Substitutions in a nanobody against a bacterial amidohydrolase

Target, a bacterial amidohydrolase: MDCWVNTNLGAPEGDANYLFPGLAERWARGTTLSQLCDEMDAAGIEKAVLVSGYGTGDTLSWVKDAVNRFPERFAASHIIDPRQGMDAVRLVDSLVRNDGYRLIRMMALMTQKPYDDAIYFPIYSKCAELGVPVSVNVGFPGPRVPSKCQDPFALDEVCHFFPELKIIMAHGGEPWTDLCVKLMLKWPNLFYMTSAFAPKHIPAAIIRYLNTRGADRIMWASDYPVLTFERCMKEIAGLEIRDEETLAKFVAENARKLFFSA

Starting nanobody, numbered sequentially along the chain: QVQLVESGGALVQPGGSLRLSCAASGRGFRKFFMRWYRQAPGKEREWVAYIISAVGLTLYEDSVKGRFTISRDDARNTVYLQMNSLKPEDTAVYYCAATQIIDGRKTDYWGQGTQVTVSS

Computed backbone of the complex, before any changes:
């Protein structure tokens, strides 16, 4: 199961082509729903969490169509802009209640504010009320913009204030991966997804935590089309994961529980 | 703590087929990663096939792709290697292996092996 699949509509934010050769061409080509399903099938990927609200196309209509046509296969998620205040809060409410959205995403690079800034608290409060998880991008990503705002340390305050809100650290958290592990040890409502990391490059601290106390807390995600499904599945097969049960949690069961369970 | 016993090795003609079995006894068969290896006389042991149930993948060494099929039956605690279109270079002792990582240390359990001979 892939926890982060982009719609390939419009250009990606920032310049990450120096890390991912051919990314701009892949994104500009786009992907039909039929092509996405074919690529998922070829890689043995049963389910995906689709992302709306990123890029310049009509991502909402695209994601909504995909979920309506294949509800057992796709769950919807949306990147919210908390700077829109109550309009953002009302959008979250409508997406979850009316459109069945299962994940709300935020990126501090958009706001340049750390995750304990007041700007986010209306969204945290609404998601806690609705029982919908939130993902937040952590660490220093590839785009050449200041990224101090994505320090996961801010989540210590957020997890304390919102103990019933499930929070997912996305995009790997490098160079603070030891801190990500410590925060997950402390806070039972804190989770992690490996989005935008090629599986062979997942930090050793994360693999060790997955193999020990963190088996229920860590999910795989590609950030497709940044990484291809074929590359991800090949490299996952090469990971030194404790056993079949732990691998099943990492690639399927943890995410199924969060995004597909009744 | 798992014991593995391979069976099904035989003398077979080129182009023939053979099915190897690896029966597991002991605890936790479902948790182990299961592989087949082989060792030809005077050569080092080489990987042949790998099954990863959690992601629904089977992987093969290039020289056996399309001819060999690994499968797993958790109800019978058994791993199989179906070998078709056998060649003289497939002559080896075939071993199954069960792998688990405990406290950051890789633990491998091996069977005793079963001899496969491909000759006219």

None of these binders was made or tested, so every structure and binding effect is a prediction.

1. Q: Quick sanity check on binder Arg30 to Gln: gain, loss, or wash? A: A predicted gain, and this variant becomes the incumbent. Both side chains at this CDR1 position only graze target Glu244, so the contacts do not explain the improvement.

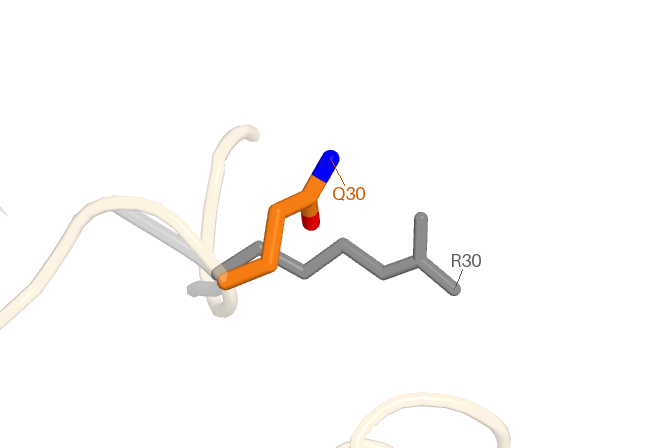
Arg30 to Gln, with the old side chain gray and the new one orange; target residues, blue elsewhere, are too distant to draw. Only one of the repeated predictions is pictured each time, with dashes for its possible hydrogen bonds; some don't hold up in repeat predictions, and the text doesn't count them.

2. Q: Do Gln30 to Arg and Ala54 to Gly together raise, lower, or preserve binding? A: They lower predicted binding sharply, and no reliable pose emerges. Ala54 in CDR2 lies against target Leu247 and Ala248, and its backbone hydrogen-bonds to target Glu244. Since the starting design docks with Arg30, glycine's missing methyl group and extra flexibility are the likelier cause of the lost pose.

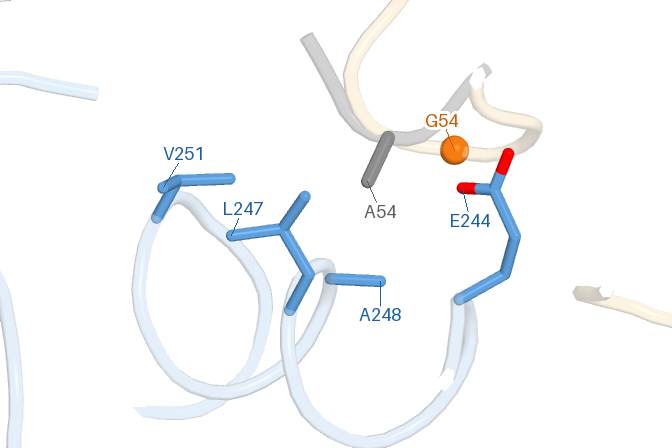
Ala54 to Gly, overlaid on the incumbent's pose beside target Glu244, Leu247, Ala248 and Val251.

3. Q: Can Phe33 to His be regarded as beneficial for engaging the target? A: No, it is predicted to be highly detrimental. Phe33 in CDR1 nestles against target Ile241, Asp243, Glu244 and Leu247. The variant has no dependable pose, suggesting that a smaller, more polar ring suits this patch poorly.

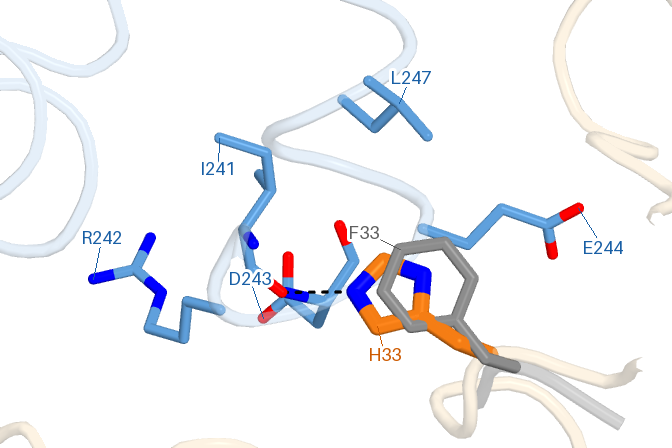
Phe33 to His, with target Ile241 through Glu244 and Leu247.

4. Q: Could you let me know whether Gln30 to Glu is likely to hurt the interaction? A: No, the modelled interaction stays about the same, and the incumbent keeps Gln30. Either residue only brushes target Glu244, which may be why the added negative charge matters little.

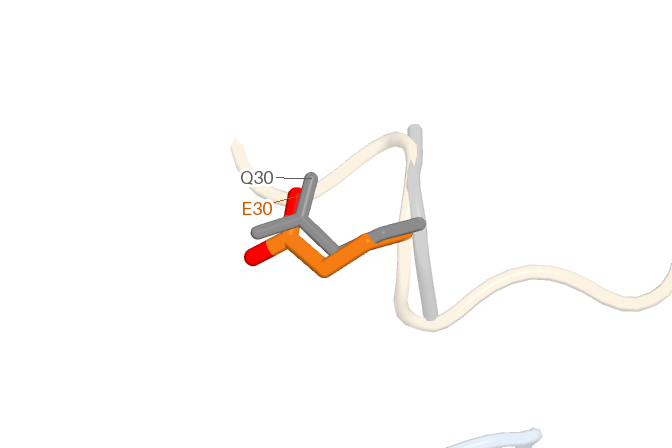
Gln30 to Glu, with no target residue near enough to draw.

5. Q: What is your verdict on Val55 to Ile: a help, a hindrance, or neither? A: A large predicted help, and Ile55 is carried forward. In CDR2, the incumbent's valine touches target Val251, while isoleucine also reaches target Ile236 and Ala237. Its extra carbon probably fills out the hydrophobic contact with these helical residues.

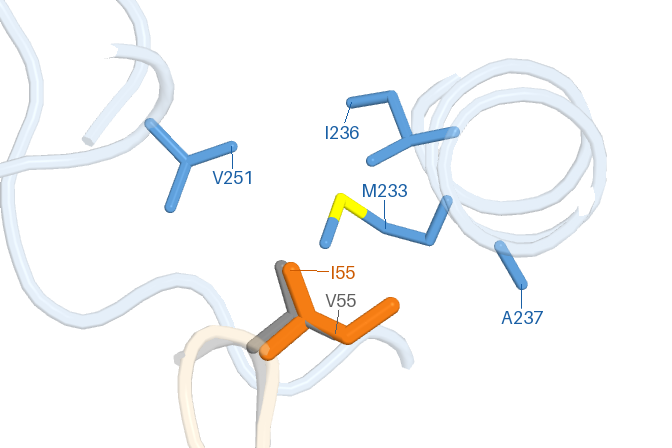
Val55 to Ile, with target Met233, Ile236, Ala237 and Val251.

6. Q: Quick check on Phe33 to Asn: gain, loss, or wash? A: A heavy predicted loss, with no convincing placement on the target. A short polar amide presumably cannot replace the ring's broad contact, particularly with target Ile241 and Leu247.

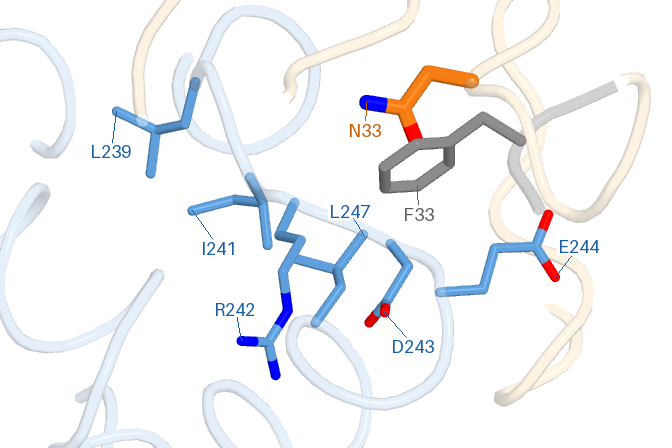
Phe33 to Asn, with target Leu239, Ile241 through Glu244 and Leu247.

7. Q: Do Gln100 to Arg and Asp108 to Thr raise, lower, or preserve binding? A: They raise predicted binding greatly, and both CDR3 substitutions join the incumbent. Gln100's hydrogen bond to target Asp243 becomes a salt bridge, although the arginine sits near the like charge of target Arg242. Binder position 108 makes no lasting target contact either way. Meanwhile, target Glu240 loses its contact with binder Ile101 and gains a salt bridge to binder Lys106. The new charge pairs plausibly help, but neither substitution can be credited alone.

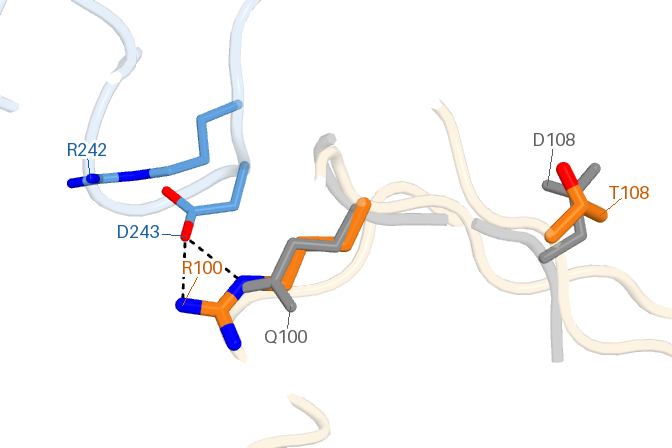
Gln100 to Arg and Asp108 to Thr, with target Arg242 and Asp243.

8. Q: Can Phe32 to Met with Ile52 to Phe be regarded as beneficial? A: No, the pair is computed to be strongly detrimental. Position 32 in CDR1 only skims target Glu244 before and after. In CDR2, Phe52 keeps isoleucine's contact with target Ala237 and adds target Leu247, which binder Ile55 now touches too. The added contacts do not explain the loss; crowding at 52 or weaker loop support at 32 might.

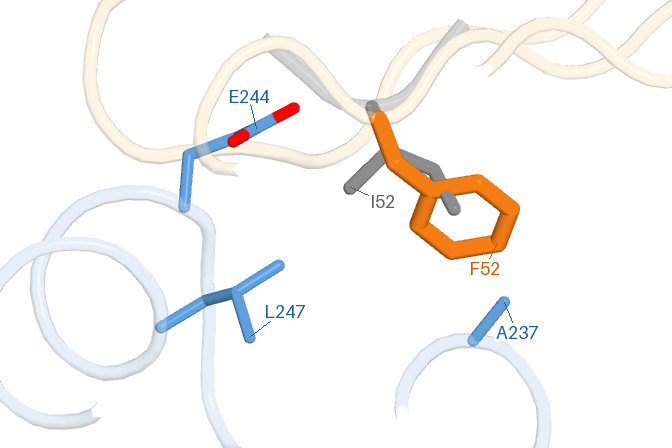
Ile52 to Phe, with target Ala237, Glu244 and Leu247.

9. Q: Would you mind telling me whether Ile52 to Asn is likely to hurt? A: Yes, it is expected to hurt badly, and the binder cannot be reliably placed. Ile52 rests on the methyl group of target Ala237, probably a poor partner for a polar amide.

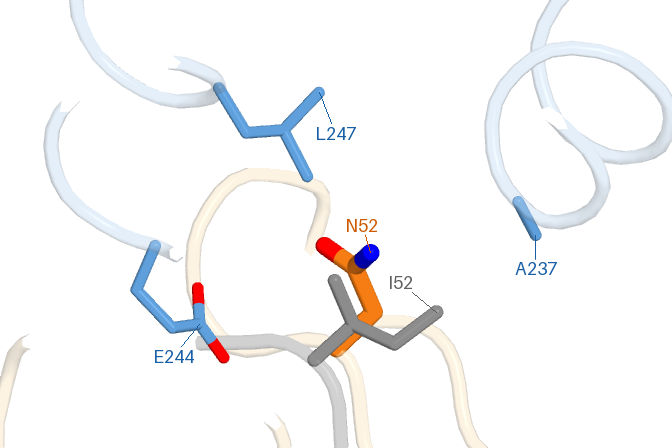
Ile52 to Asn, with target Ala237, Glu244 and Leu247.

10. Q: Is Ile101 to Asp a help, a hindrance, or neither? A: A major predicted hindrance. This CDR3 position keeps both its packing and its backbone-to-backbone hydrogen bond with target Arg242, so lost contacts are not the explanation. The cost may come from replacing a hydrophobic side chain with a negative charge near target Glu240.

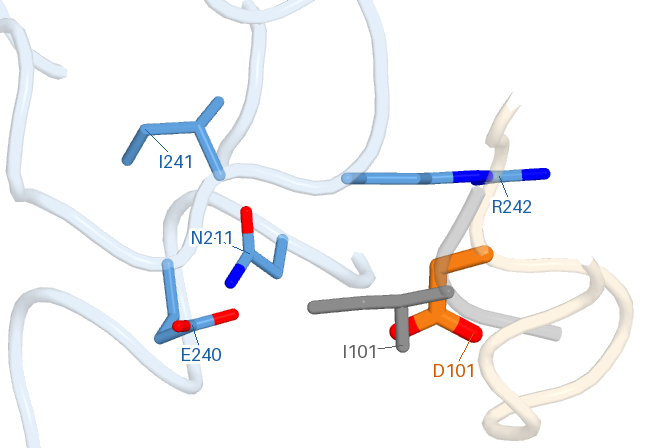
Ile101 to Asp, with target Asn211, Glu240, Ile241 and Arg242.

11. Q: Quick check on Phe33 to Asn in the current incumbent: gain, loss, or wash? A: Again a large predicted loss, with no trustworthy pose. The CDR3 salt bridges apparently cannot compensate for removing the ring from target Ile241 and Leu247.

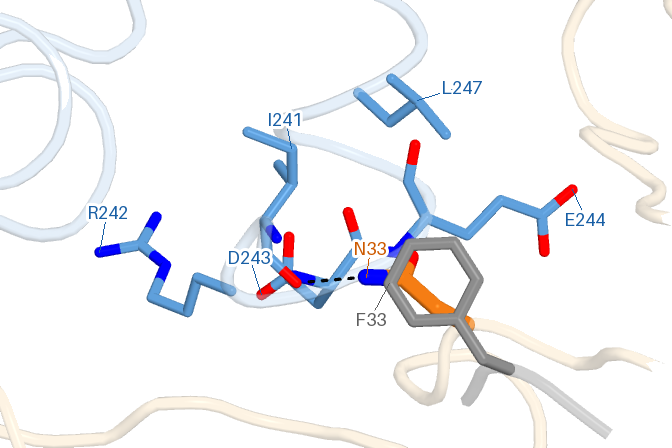
Phe33 to Asn, with target Ile241 through Glu244 and Leu247.

12. Q: Do Phe33 to Leu and Lys106 to Asn raise, lower, or preserve binding? A: They lower modelled binding severely, leaving the pose uncertain. Leucine is hydrophobic but lacks the ring's flat face, and asparagine cannot form Lys106's salt bridge with target Glu240. Either substitution, or both, could be responsible.

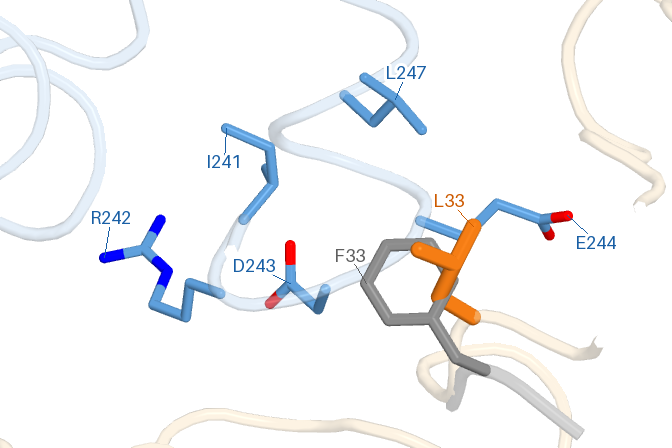
Phe33 to Leu, with target Ile241 through Glu244 and Leu247.

13. Q: Can Phe33 to Asp be considered beneficial? A: No, it is predicted to be very harmful, and no credible complex results. Aspartate gives up the ring's packing and would bring a negative charge near target Asp243 and Glu244, probably adding repulsion.

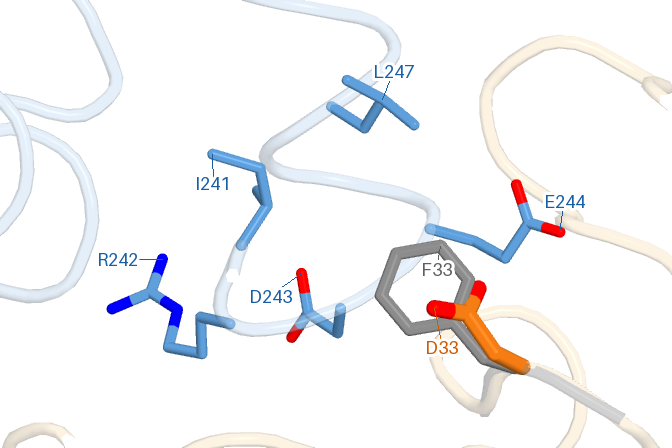
Phe33 to Asp, overlaid on the incumbent's pose beside target Ile241 through Glu244 and Leu247.

14. Q: Could you tell me whether Tyr50 to Asp with Ala54 to Ile is likely to hurt? A: Yes, this CDR2 pair is expected to hurt a great deal. Position 50 loses its faint touch on target Ala237, while Ile54 keeps alanine's contacts. Binder Lys31 and Ile55 also lose their packing against target Asp243 and Ile236, respectively. Extra bulk at 54 or the missing ring at 50 may shift the loops.

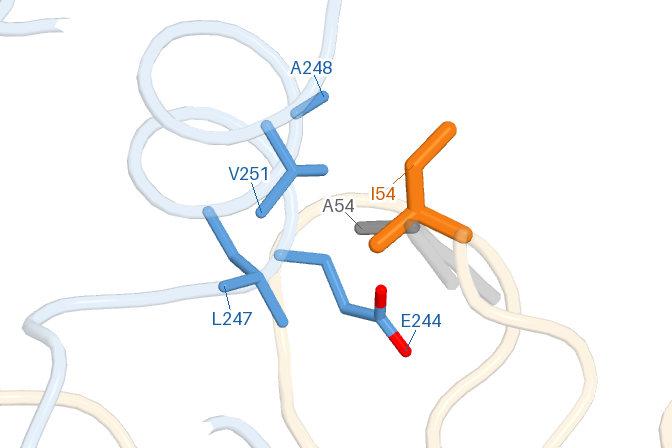
Ala54 to Ile, with target Glu244, Leu247, Ala248 and Val251.

15. Q: Could you give me your verdict on Phe33 to Ile: help, hindrance, or neither? A: A serious predicted hindrance. Isoleucine touches the same target residues as phenylalanine. Binder Arg35 gains a hydrogen bond to target Ala237's backbone, and binder Tyr50 settles against target Ala237 and Leu247. However, binder Lys31 loses its packing against target Asp243 and Glu245, along with its salt bridge to the latter. The binder seems to sit differently around the smaller side chain.

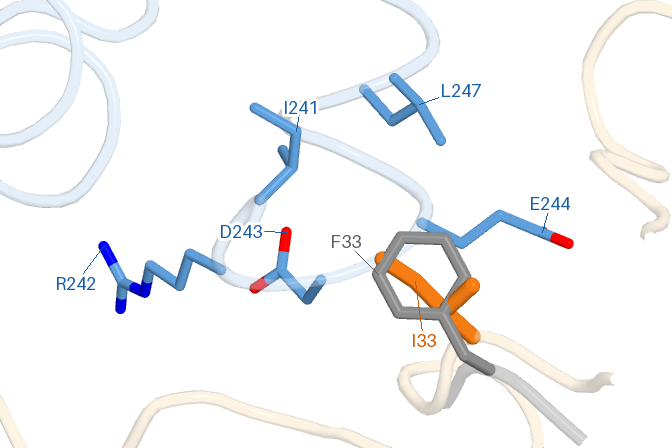
Phe33 to Ile, with target Ile241 through Glu244 and Leu247.

16. Q: Quick sanity check on Gln30 to Arg with Ser53 to Arg: gain, loss, or wash? A: A predicted wash, so the incumbent stands. Position 30 still only grazes target Glu244. Position 53 in CDR2 hydrogen-bonds to that residue through its backbone, which may be why arginine is tolerated, though the two substitutions could also offset each other.

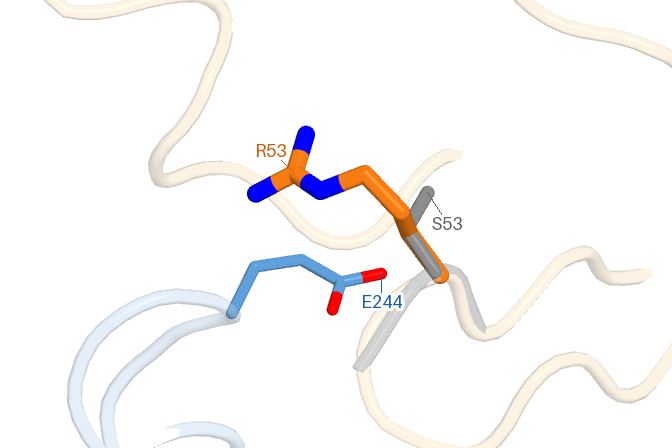
Ser53 to Arg, with target Glu244.

17. Q: Do Phe33 to His and Ile101 to Tyr raise, lower, or preserve binding? A: They lower predicted binding steeply. His33 hydrogen-bonds to target Ile241's backbone and touches target Asp243, but no longer reaches target Glu244 or Leu247. Tyr101 keeps the contacts with target Arg242 and spreads onto target Glu240 and Ile241, while binder Lys106 loses its salt bridge. The losses seem to outweigh the additions, though the blame cannot be divided.

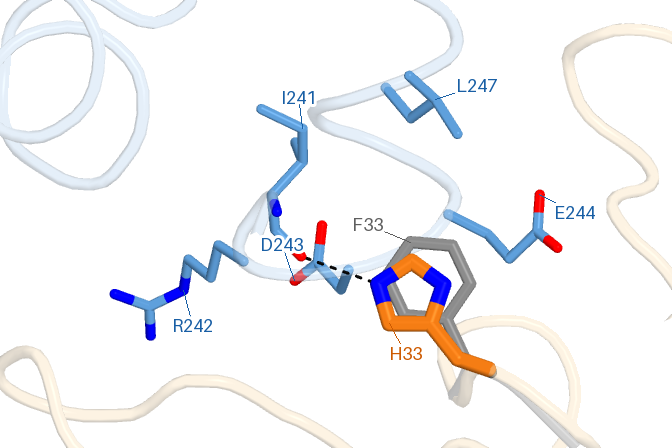
Phe33 to His, with target Ile241 through Glu244 and Leu247.

The best design is variant 7, carrying Arg30 to Gln, Val55 to Ile, Gln100 to Arg and Asp108 to Thr. It is predicted to bind far better than the start, with a confidently modelled interface.

Final sequence: QVQLVESGGALVQPGGSLRLSCAASGRGFQKFFMRWYRQAPGKEREWVAYIISAIGLTLYEDSVKGRFTISRDDARNTVYLQMNSLKPEDTAVYYCAATRIIDGRKTTYWGQGTQVTVSS

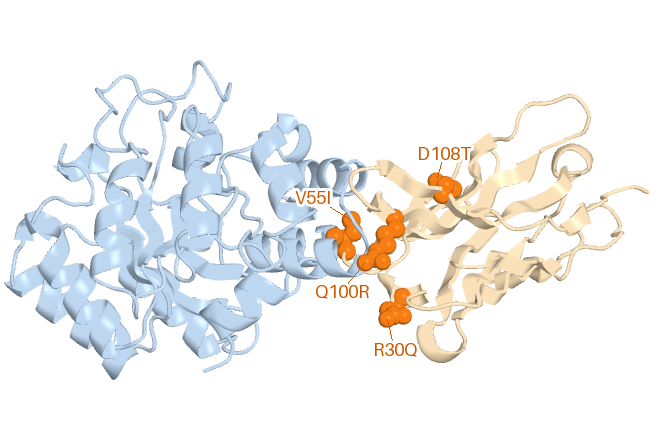
The final complex, with the target pale blue, the binder pale orange and side chains that differ from the start as orange spheres.

The predictions favor a binder built around Phe33, whose ring covers target Ile241, Asp243, Glu244 and Leu247. Nearby, they favor closely fitting nonpolar side chains: Ile52 on target Ala237, Ala54 on target Leu247 and Ala248, Ile55 across target Ile236, Ala237 and Val251, and Ile101 along target Arg242.

The target's acidic residues are met by positive charges, with binder Lys31, framework Arg72, Arg100 and Lys106 pairing with target Glu245, Glu244, Asp243 and Glu240, respectively. Binder positions 31, 53, 54 and 101 add backbone hydrogen bonds, while peripheral position 30 does about equally well with glutamine or glutamate.

Above all, the predictions argue against smaller or polar replacements for Phe33, and also against asparagine at 52 and aspartate at 101. Phenylalanine at 52 and glycine or isoleucine at 54 look risky too, although each appears only alongside another substitution.